Changing a nanobody against a Pseudoalteromonas DUF2750 domain-containing protein

Target sequence: MSETNQREILAEFLTQSTTAQSVWALQDKASEDWVVLDSPNFENAEVMPVWSTKELAQVHCVQEWQEFEPSEISITDWLDYWLEDLKEDDIVIGVNWAEEGDIVELEVTDFSQALASIVPVKA

Starting nanobody: QLQLVESGGGLVQAGGSMRLSCAASGSIGAHRMGWHRQAPGKQRELVAAIQASKINYDDSVKGRFTISRDNTKNTVYLQMNSLKVEDTAVYYCARKGIRIGAEDYWGQGTQVTVSS

Predicted complex (target, then binder):
């Protein structure tokens, strides 16, 4: 995956998520546990797949993943609670994750830096 | 090893109020924290839960109980108002694991007794 393509995927995700004020992840319907996978790109790390829209997340809820459902995390909760926990647990962020093809994974610190570069700070 | 320690239980008259605390030895962050209760001869039931900013209550306690959290102290609270004899139970704090396969943690419980 080219560096330019990865930046475009990340920027689109961040723009859509901040516009909608939400991030979507997958949650087990029964247990309410969240989906976290082994990272293919970061040795000894796990990845939390996330999507900018419910529809993008819903695509994955088939076959062995049919027991999961898209679950909304408000951008406030994402920033205030989730990112810190993910960083402490060495979990990277799988941006608009897909099982095959180009997979964009970022550590929390890189994700936060990218967010700061596209969301202006109010005066 | 995460530990959860409940406190604040005791004897109270019906119509009274009581506040329970659950101190965690580690981060409660984005974890779903819950208060459960078990009355004599009954199964343990969820009373209230909080995960980040999302809060849920059992219908039997809505309007009377309030769950809240203080992340700087890794502590969850249950404010119980307008107590009824039917609220008599052992109250347990729980922290749900986030990812599939993660361990859930439970406290030892604190007794709440509501006298008429």
């Amino acid at each position: 995956m080219s560096e330019t393509n990865q930046r475009e995927i990340l920027a689109e995700f961040l723009t859509q998520s901040t516009t909608a004020q939400s991030v979507w992840a997958l949650q087990d319907k029964a247990s309410e546990d969240w989906v976290v996978l082994d990272s293919p790109n970061f040795e000894n790390a796990e990845v939390m797949p996330v999507w900018s829209t419910k529809e993008l997340a819903q695509v994955h809820c088939v076959q062995e993943w049919q027991e999961f459902e898209p679950s909304e995390i408000s951008i406030t909760d994402w920033l205030d609670y989730w990112l810190e926990d993910l960083k402490e647990d060495d979990i990277v962020i799988g941006v608009n994750w897909a099982e095959e093809g180009d997979i964009v994974e970022l550590e929390v610190t890189d994700f936060s830096q990218a967010l700061a570069s596209i969301v202006p700070v109010k005066a | 090893q995460l530990q959860l320690v409940e406190s604040g239980g005791g004897l109270v008259q019906a119509g009274g109020s009581m506040r329970l605390s659950c101190a965690a030895s580690g981060s409660i962050g984005a974890h779903r924290m819950g208060w459960h209760r078990q009355a004599p001869g009954k199964q343990r039931e969820l009373v209230a839960a909080i995960q980040a900013s999302k809060i849920n209550y059992d219908d039997s306690v809505k309007g009377r109980f309030t769950i809240s959290r203080d992340n700087t102290k890794n502590t969850v609270y249950l404010q119980m108002n307008s107590l009824k004899v039917e609220d008599t139970a052992v109250y347990y704090c729980a922290r749900k694991g986030i990812r599939i396969g993660a361990e859930d943690y439970w406290g030892q419980g604190t007794q709440v007794t509501v006298s008429s």

All structures and binding effects here are computed, not measured. Numbering is sequential along each chain and follows no antibody scheme.

The starting design sits on an acidic surface with exposed aromatic rings. CDR1 and CDR2 meet the helical stretch carrying target Asp77, Tyr81, Trp82 and Asp85. CDR3 pairs its backbone with the strand at target Trp34, while binder Arg32, Lys96 and Arg99 form salt bridges to target Glu32, Asp33 and Glu46, respectively. Each step changes the parent sequence, meaning the best design so far, and is judged against it.

1. Isoleucine 98 to alanine. This CDR3 residue shares a backbone hydrogen bond with target Trp34 and rests against Trp34 and Trp82. In the prediction, the change seems to hurt. No reliable pose emerges, perhaps because alanine is too short to cover the rings.

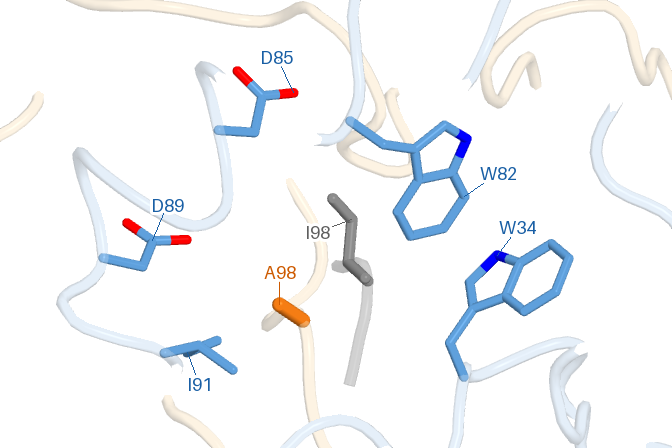
Isoleucine 98 (gray, the old side chain) to alanine (orange, the new one), with target residues including Trp34 and Trp82 in blue. The close-ups each come from a single predicted structure, whose polar contacts are dashed; the description keeps to bonds found in a majority of the models.

2. Glutamine 51 to leucine. The glutamine, in CDR2, only grazes target Trp34 and Trp82. The variant's modelled engagement with the target likely fades. Its placement becomes uncertain, which such light contacts do not explain.

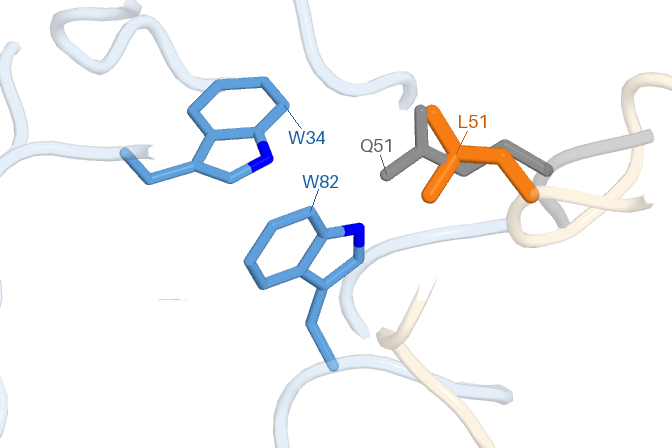
Glutamine 51 to leucine, with target Trp34 and Trp82.

3. Isoleucine 98 to phenylalanine. The isoleucine lies against target Trp34 and Trp82. Predicted binding probably persists about unchanged, so the parent sequence stays. Phe98 keeps the backbone bond and touches target Trp82, Asp85 and Ile91. CDR1 gains contacts, while binder Lys54 and Ile100 lose hydrogen bonds, and these effects may cancel.

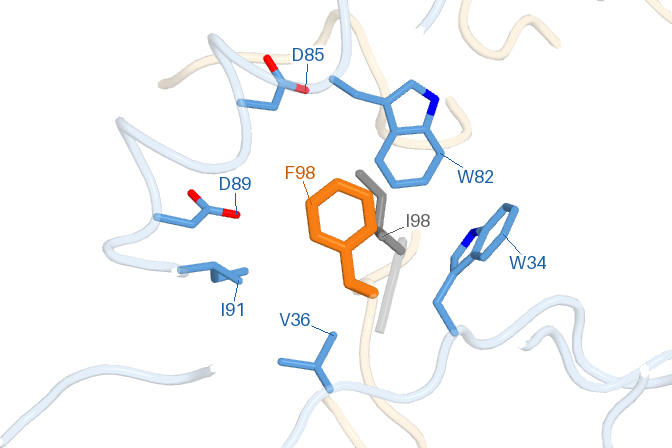
Isoleucine 98 to phenylalanine, with target Trp34, Trp82, Asp85 and Ile91.

4. Alanine 30 to aspartate. This CDR1 alanine nestles against target Tyr81 and Trp82, its backbone hydrogen-bonded to Asp85. The change seems to weaken computed binding. The variant has no dependable pose, and a larger, charged group plausibly fits poorly against the rings.

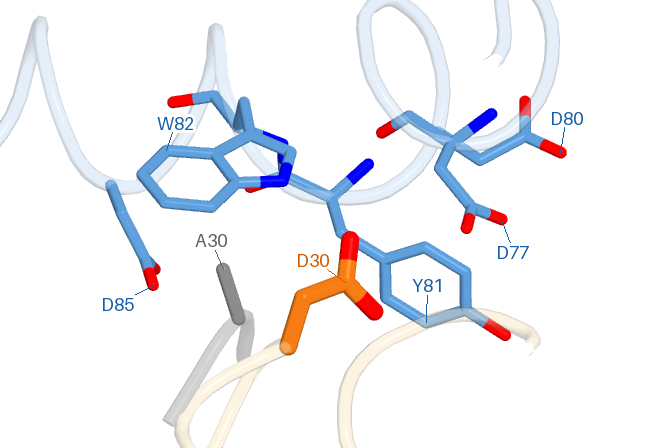
Alanine 30 to aspartate, laid onto the parent sequence's pose, with target Tyr81, Trp82 and Asp85.

5. Serine 53 to aspartate. In CDR2, the serine hydrogen-bonds to target Asp77 through both backbone and side chain. Predicted engagement likely fades. No clear pose results, possibly because a small hydrogen-bond donor gives way to an acid facing another acid.

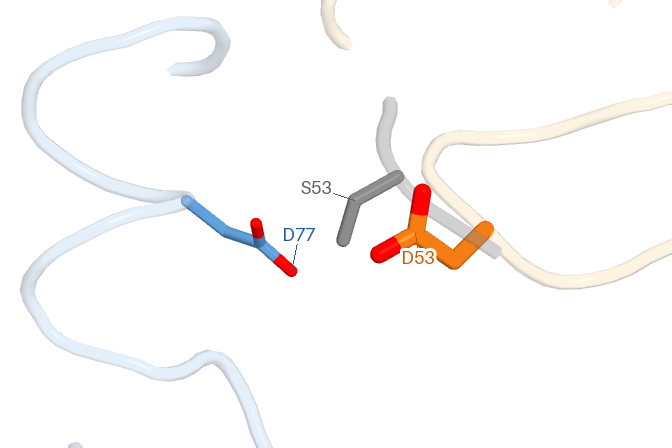
Serine 53 to aspartate, with target Asp77.

6. Alanine 30 to arginine. The alanine's methyl group meets target Tyr81 and Trp82. For this variant, modelled binding probably deteriorates. It cannot be placed reliably, which suggests that complementing the nearby acids does not make up for added bulk.

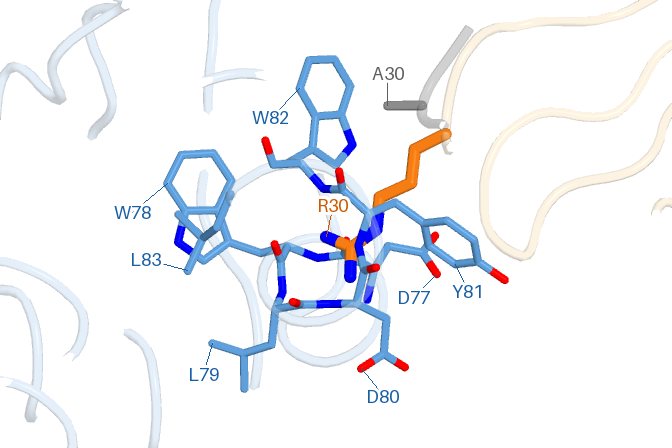
Alanine 30 to arginine, laid onto the parent sequence's pose, with target Asp77, Tyr81 and Trp82.

7. Alanine 30 to leucine. The starting contacts are again target Tyr81, Trp82 and Asp85. The change seems to hurt predicted binding. The pose is unresolved, and since leucine is also nonpolar, size is the likely problem.

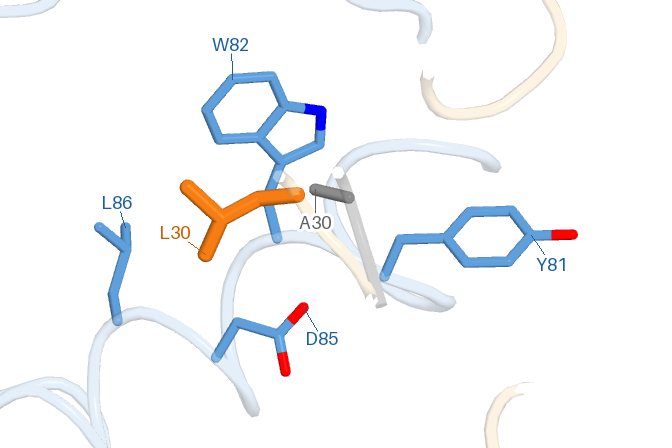
Alanine 30 to leucine, with target Tyr81, Trp82, Asp85 and Leu86.

8. Serine 53 to histidine. The serine's partner is target Asp77. Computed engagement likely weakens, and no trustworthy pose remains. Histidine can donate a hydrogen bond, but its ring may not fit where the small hydroxyl does.

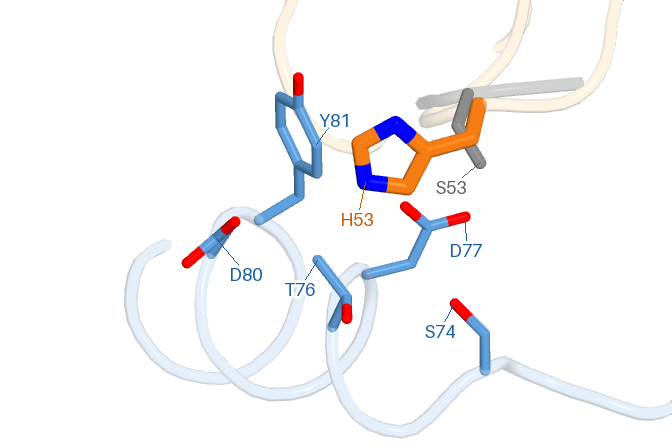
Serine 53 to histidine, laid onto the parent sequence's pose, with target Asp77, Asp80 and Tyr81.

9. Lysine 96 to glutamate. This CDR3 lysine forms a salt bridge with target Asp33, lies along Glu32 and hydrogen-bonds to the Ser31 backbone. Predicted binding probably deteriorates. The variant finds no convincing pose, presumably because attraction to the acids turns into repulsion.

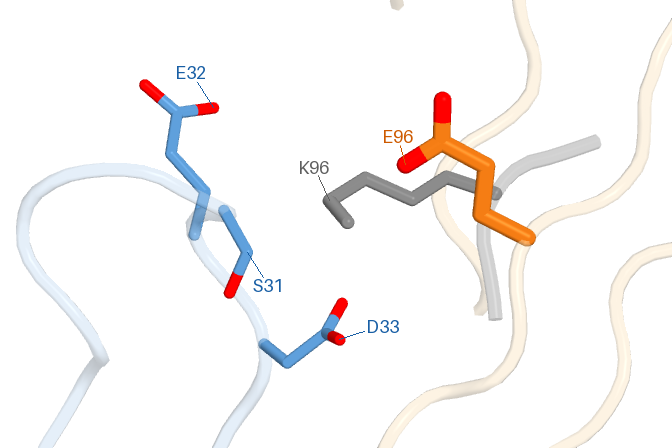
Lysine 96 to glutamate, with target Ser31, Glu32 and Asp33.

10. Glycine 29 to tyrosine. The glycine, in CDR1, just brushes target Tyr81 and Asp85. In the model, the change seems to hurt. Placement is uncertain, and a side chain here may disturb the way the loop lies against the helix.

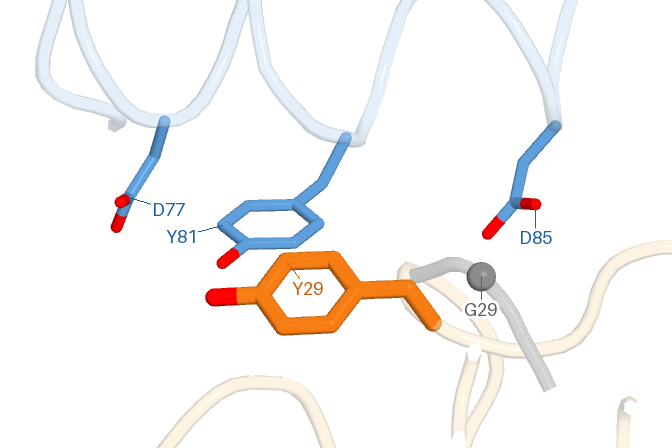
Glycine 29 to tyrosine, with target Asp77, Tyr81 and Asp85.

11. Isoleucine 28 to valine. This CDR1 isoleucine has no consistent contact with the target. Predicted engagement likely intensifies greatly, and the variant becomes the parent sequence. Val28 itself only grazes target Asp85, but binder Ser27 now rests on that residue and hydrogen-bonds to target Glu88 through backbone and side chain. Binder Lys54 loses its bond to the target Glu72 backbone. The benefit looks indirect, with the smaller side chain perhaps letting CDR1 settle against the helix.

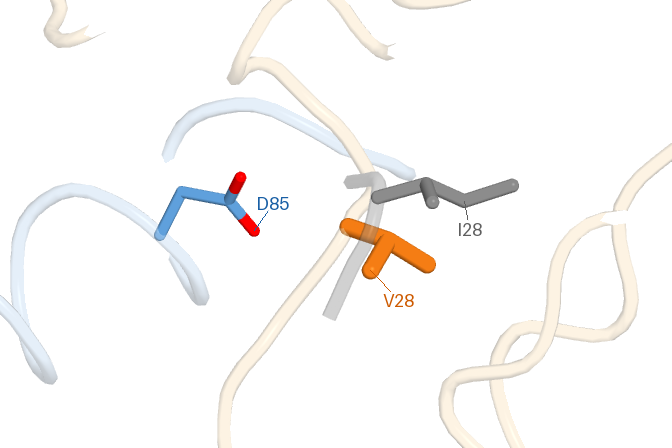
Isoleucine 28 to valine, with target Asp85.

12. Alanine 30 to serine. The alanine now touches target Trp82 and Asp85 and keeps its backbone bond to the latter. Computed binding probably deteriorates sharply. No reliable pose survives this modest swap, suggesting that the position needs to be nonpolar as well as small.

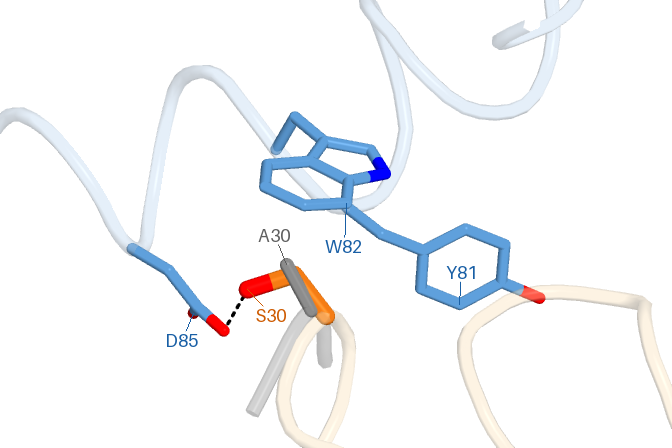
Alanine 30 to serine, with target Tyr81, Trp82 and Asp85.

13. Glycine 29 to lysine. In this parent sequence, the glycine backbone hydrogen-bonds to target Asp85. The change seems to hurt predicted binding badly. Lys29 keeps that bond, leans on target Tyr81 and adds a salt bridge to Glu84. However, binder Ser27 loses its packing against target Asp85 and its side-chain bond to Glu88, so disturbing the loop apparently outweighs the gains.

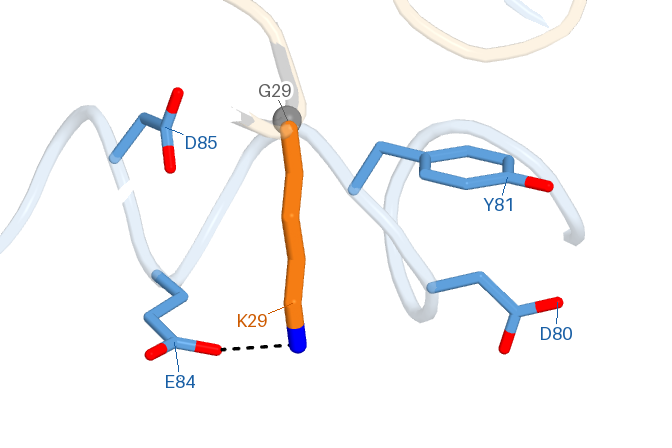
Glycine 29 to lysine, with target Tyr81, Glu84 and Asp85.

14. Serine 27 to glutamate. This CDR1 serine hydrogen-bonds to target Asp85 and Glu88. Modelled engagement likely fades steeply. Glu27 retains the backbone bond to target Glu88 but loses the hydroxyl's bonds, and it presses against target Glu84, Asp85 and Glu88, which probably repel it.

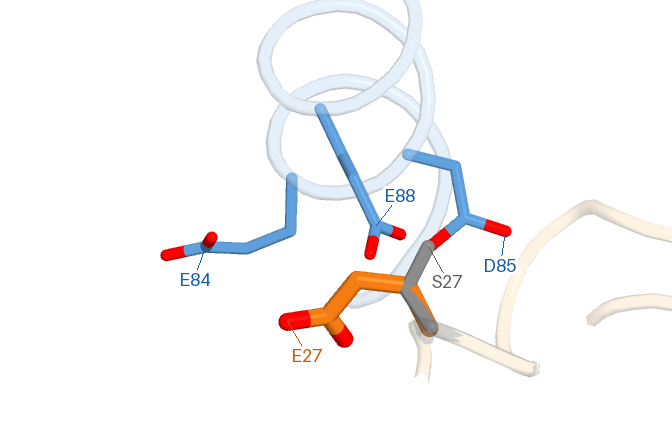
Serine 27 to glutamate, with target Glu84, Asp85 and Glu88.

15. Isoleucine 98 to valine. The isoleucine still lies against target Trp34 and Trp82. Predicted binding probably deteriorates severely, and the pose becomes unreliable. Taken with the alanine and phenylalanine results, this suggests that the site needs a minimum of hydrophobic bulk.

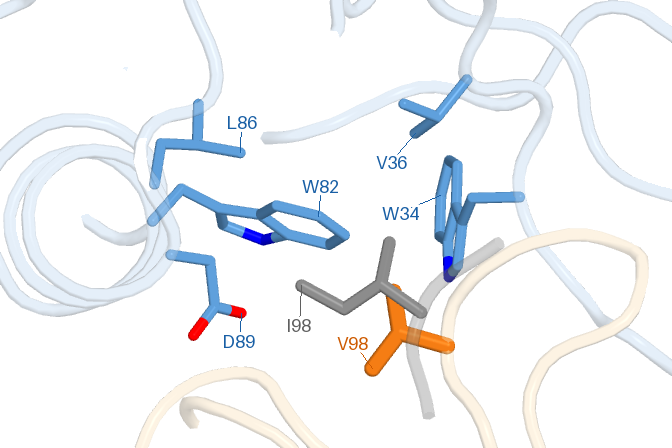
Isoleucine 98 to valine, with target Trp34, Val36 and Trp82.

16. Asparagine 56 to aspartate. The asparagine, in CDR2, makes no lasting target contact. In the prediction, the change seems to help, and it joins Val28 in the parent sequence. Asp56 lies near target Glu32, a like charge, so the contacts do not explain the gain.

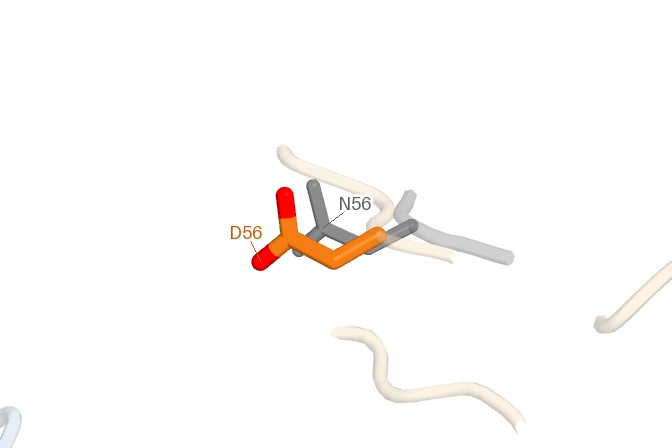
Asparagine 56 to aspartate, with no target residue close enough to be drawn.

17. Glycine 29 to alanine. The glycine holds target Asp85 through a backbone hydrogen bond. Computed engagement likely fades sharply. Ala29 keeps the bond and touches target Tyr81, and binder Ile100 regains a backbone bond to target Trp34. As with lysine here, though, binder Ser27 loses its side-chain bond to target Glu88, so even a methyl group may shift the loop.

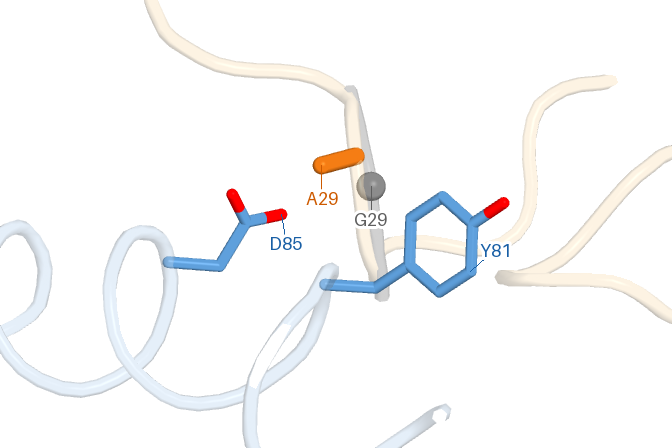
Glycine 29 to alanine, with target Tyr81 and Asp85.

The best design carries isoleucine 28 to valine and asparagine 56 to aspartate. It is predicted to bind far better than the start, with a confidently modelled interface.

Final sequence: QLQLVESGGGLVQAGGSMRLSCAASGSVGAHRMGWHRQAPGKQRELVAAIQASKIDYDDSVKGRFTISRDNTKNTVYLQMNSLKVEDTAVYYCARKGIRIGAEDYWGQGTQVTVSS

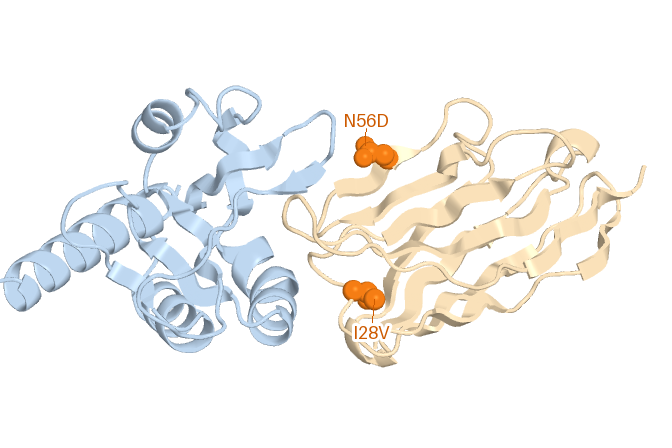
The whole final complex, with the target pale blue, the binder pale orange and the changed side chains as orange spheres.

Against this target, the predictions favor a compact CDR1 lying along the helical stretch. That means a small hydrogen-bond donor at binder position 27, valine rather than isoleucine at 28, glycine at 29 and a small nonpolar alanine at 30. In CDR2, they favor Ser53 facing target Asp77, along with Gln51 and Asp56 for reasons that remain unclear. In CDR3, they favor positive Lys96 beside target Asp33, and a hydrophobic residue as substantial as isoleucine or phenylalanine at 98, by the target's tryptophans. Binder His31, Arg32, Arg95 and Arg99 also meet target acids in the final model, though no step tests them.

The changes they disfavor are acids at binder positions 27, 53 and 96, side chains at 29, added bulk or polarity at 30, a ring at 53 and shrinkage at 98. A new salt bridge is not expected to be enough if it costs CDR1 its fit against the helix.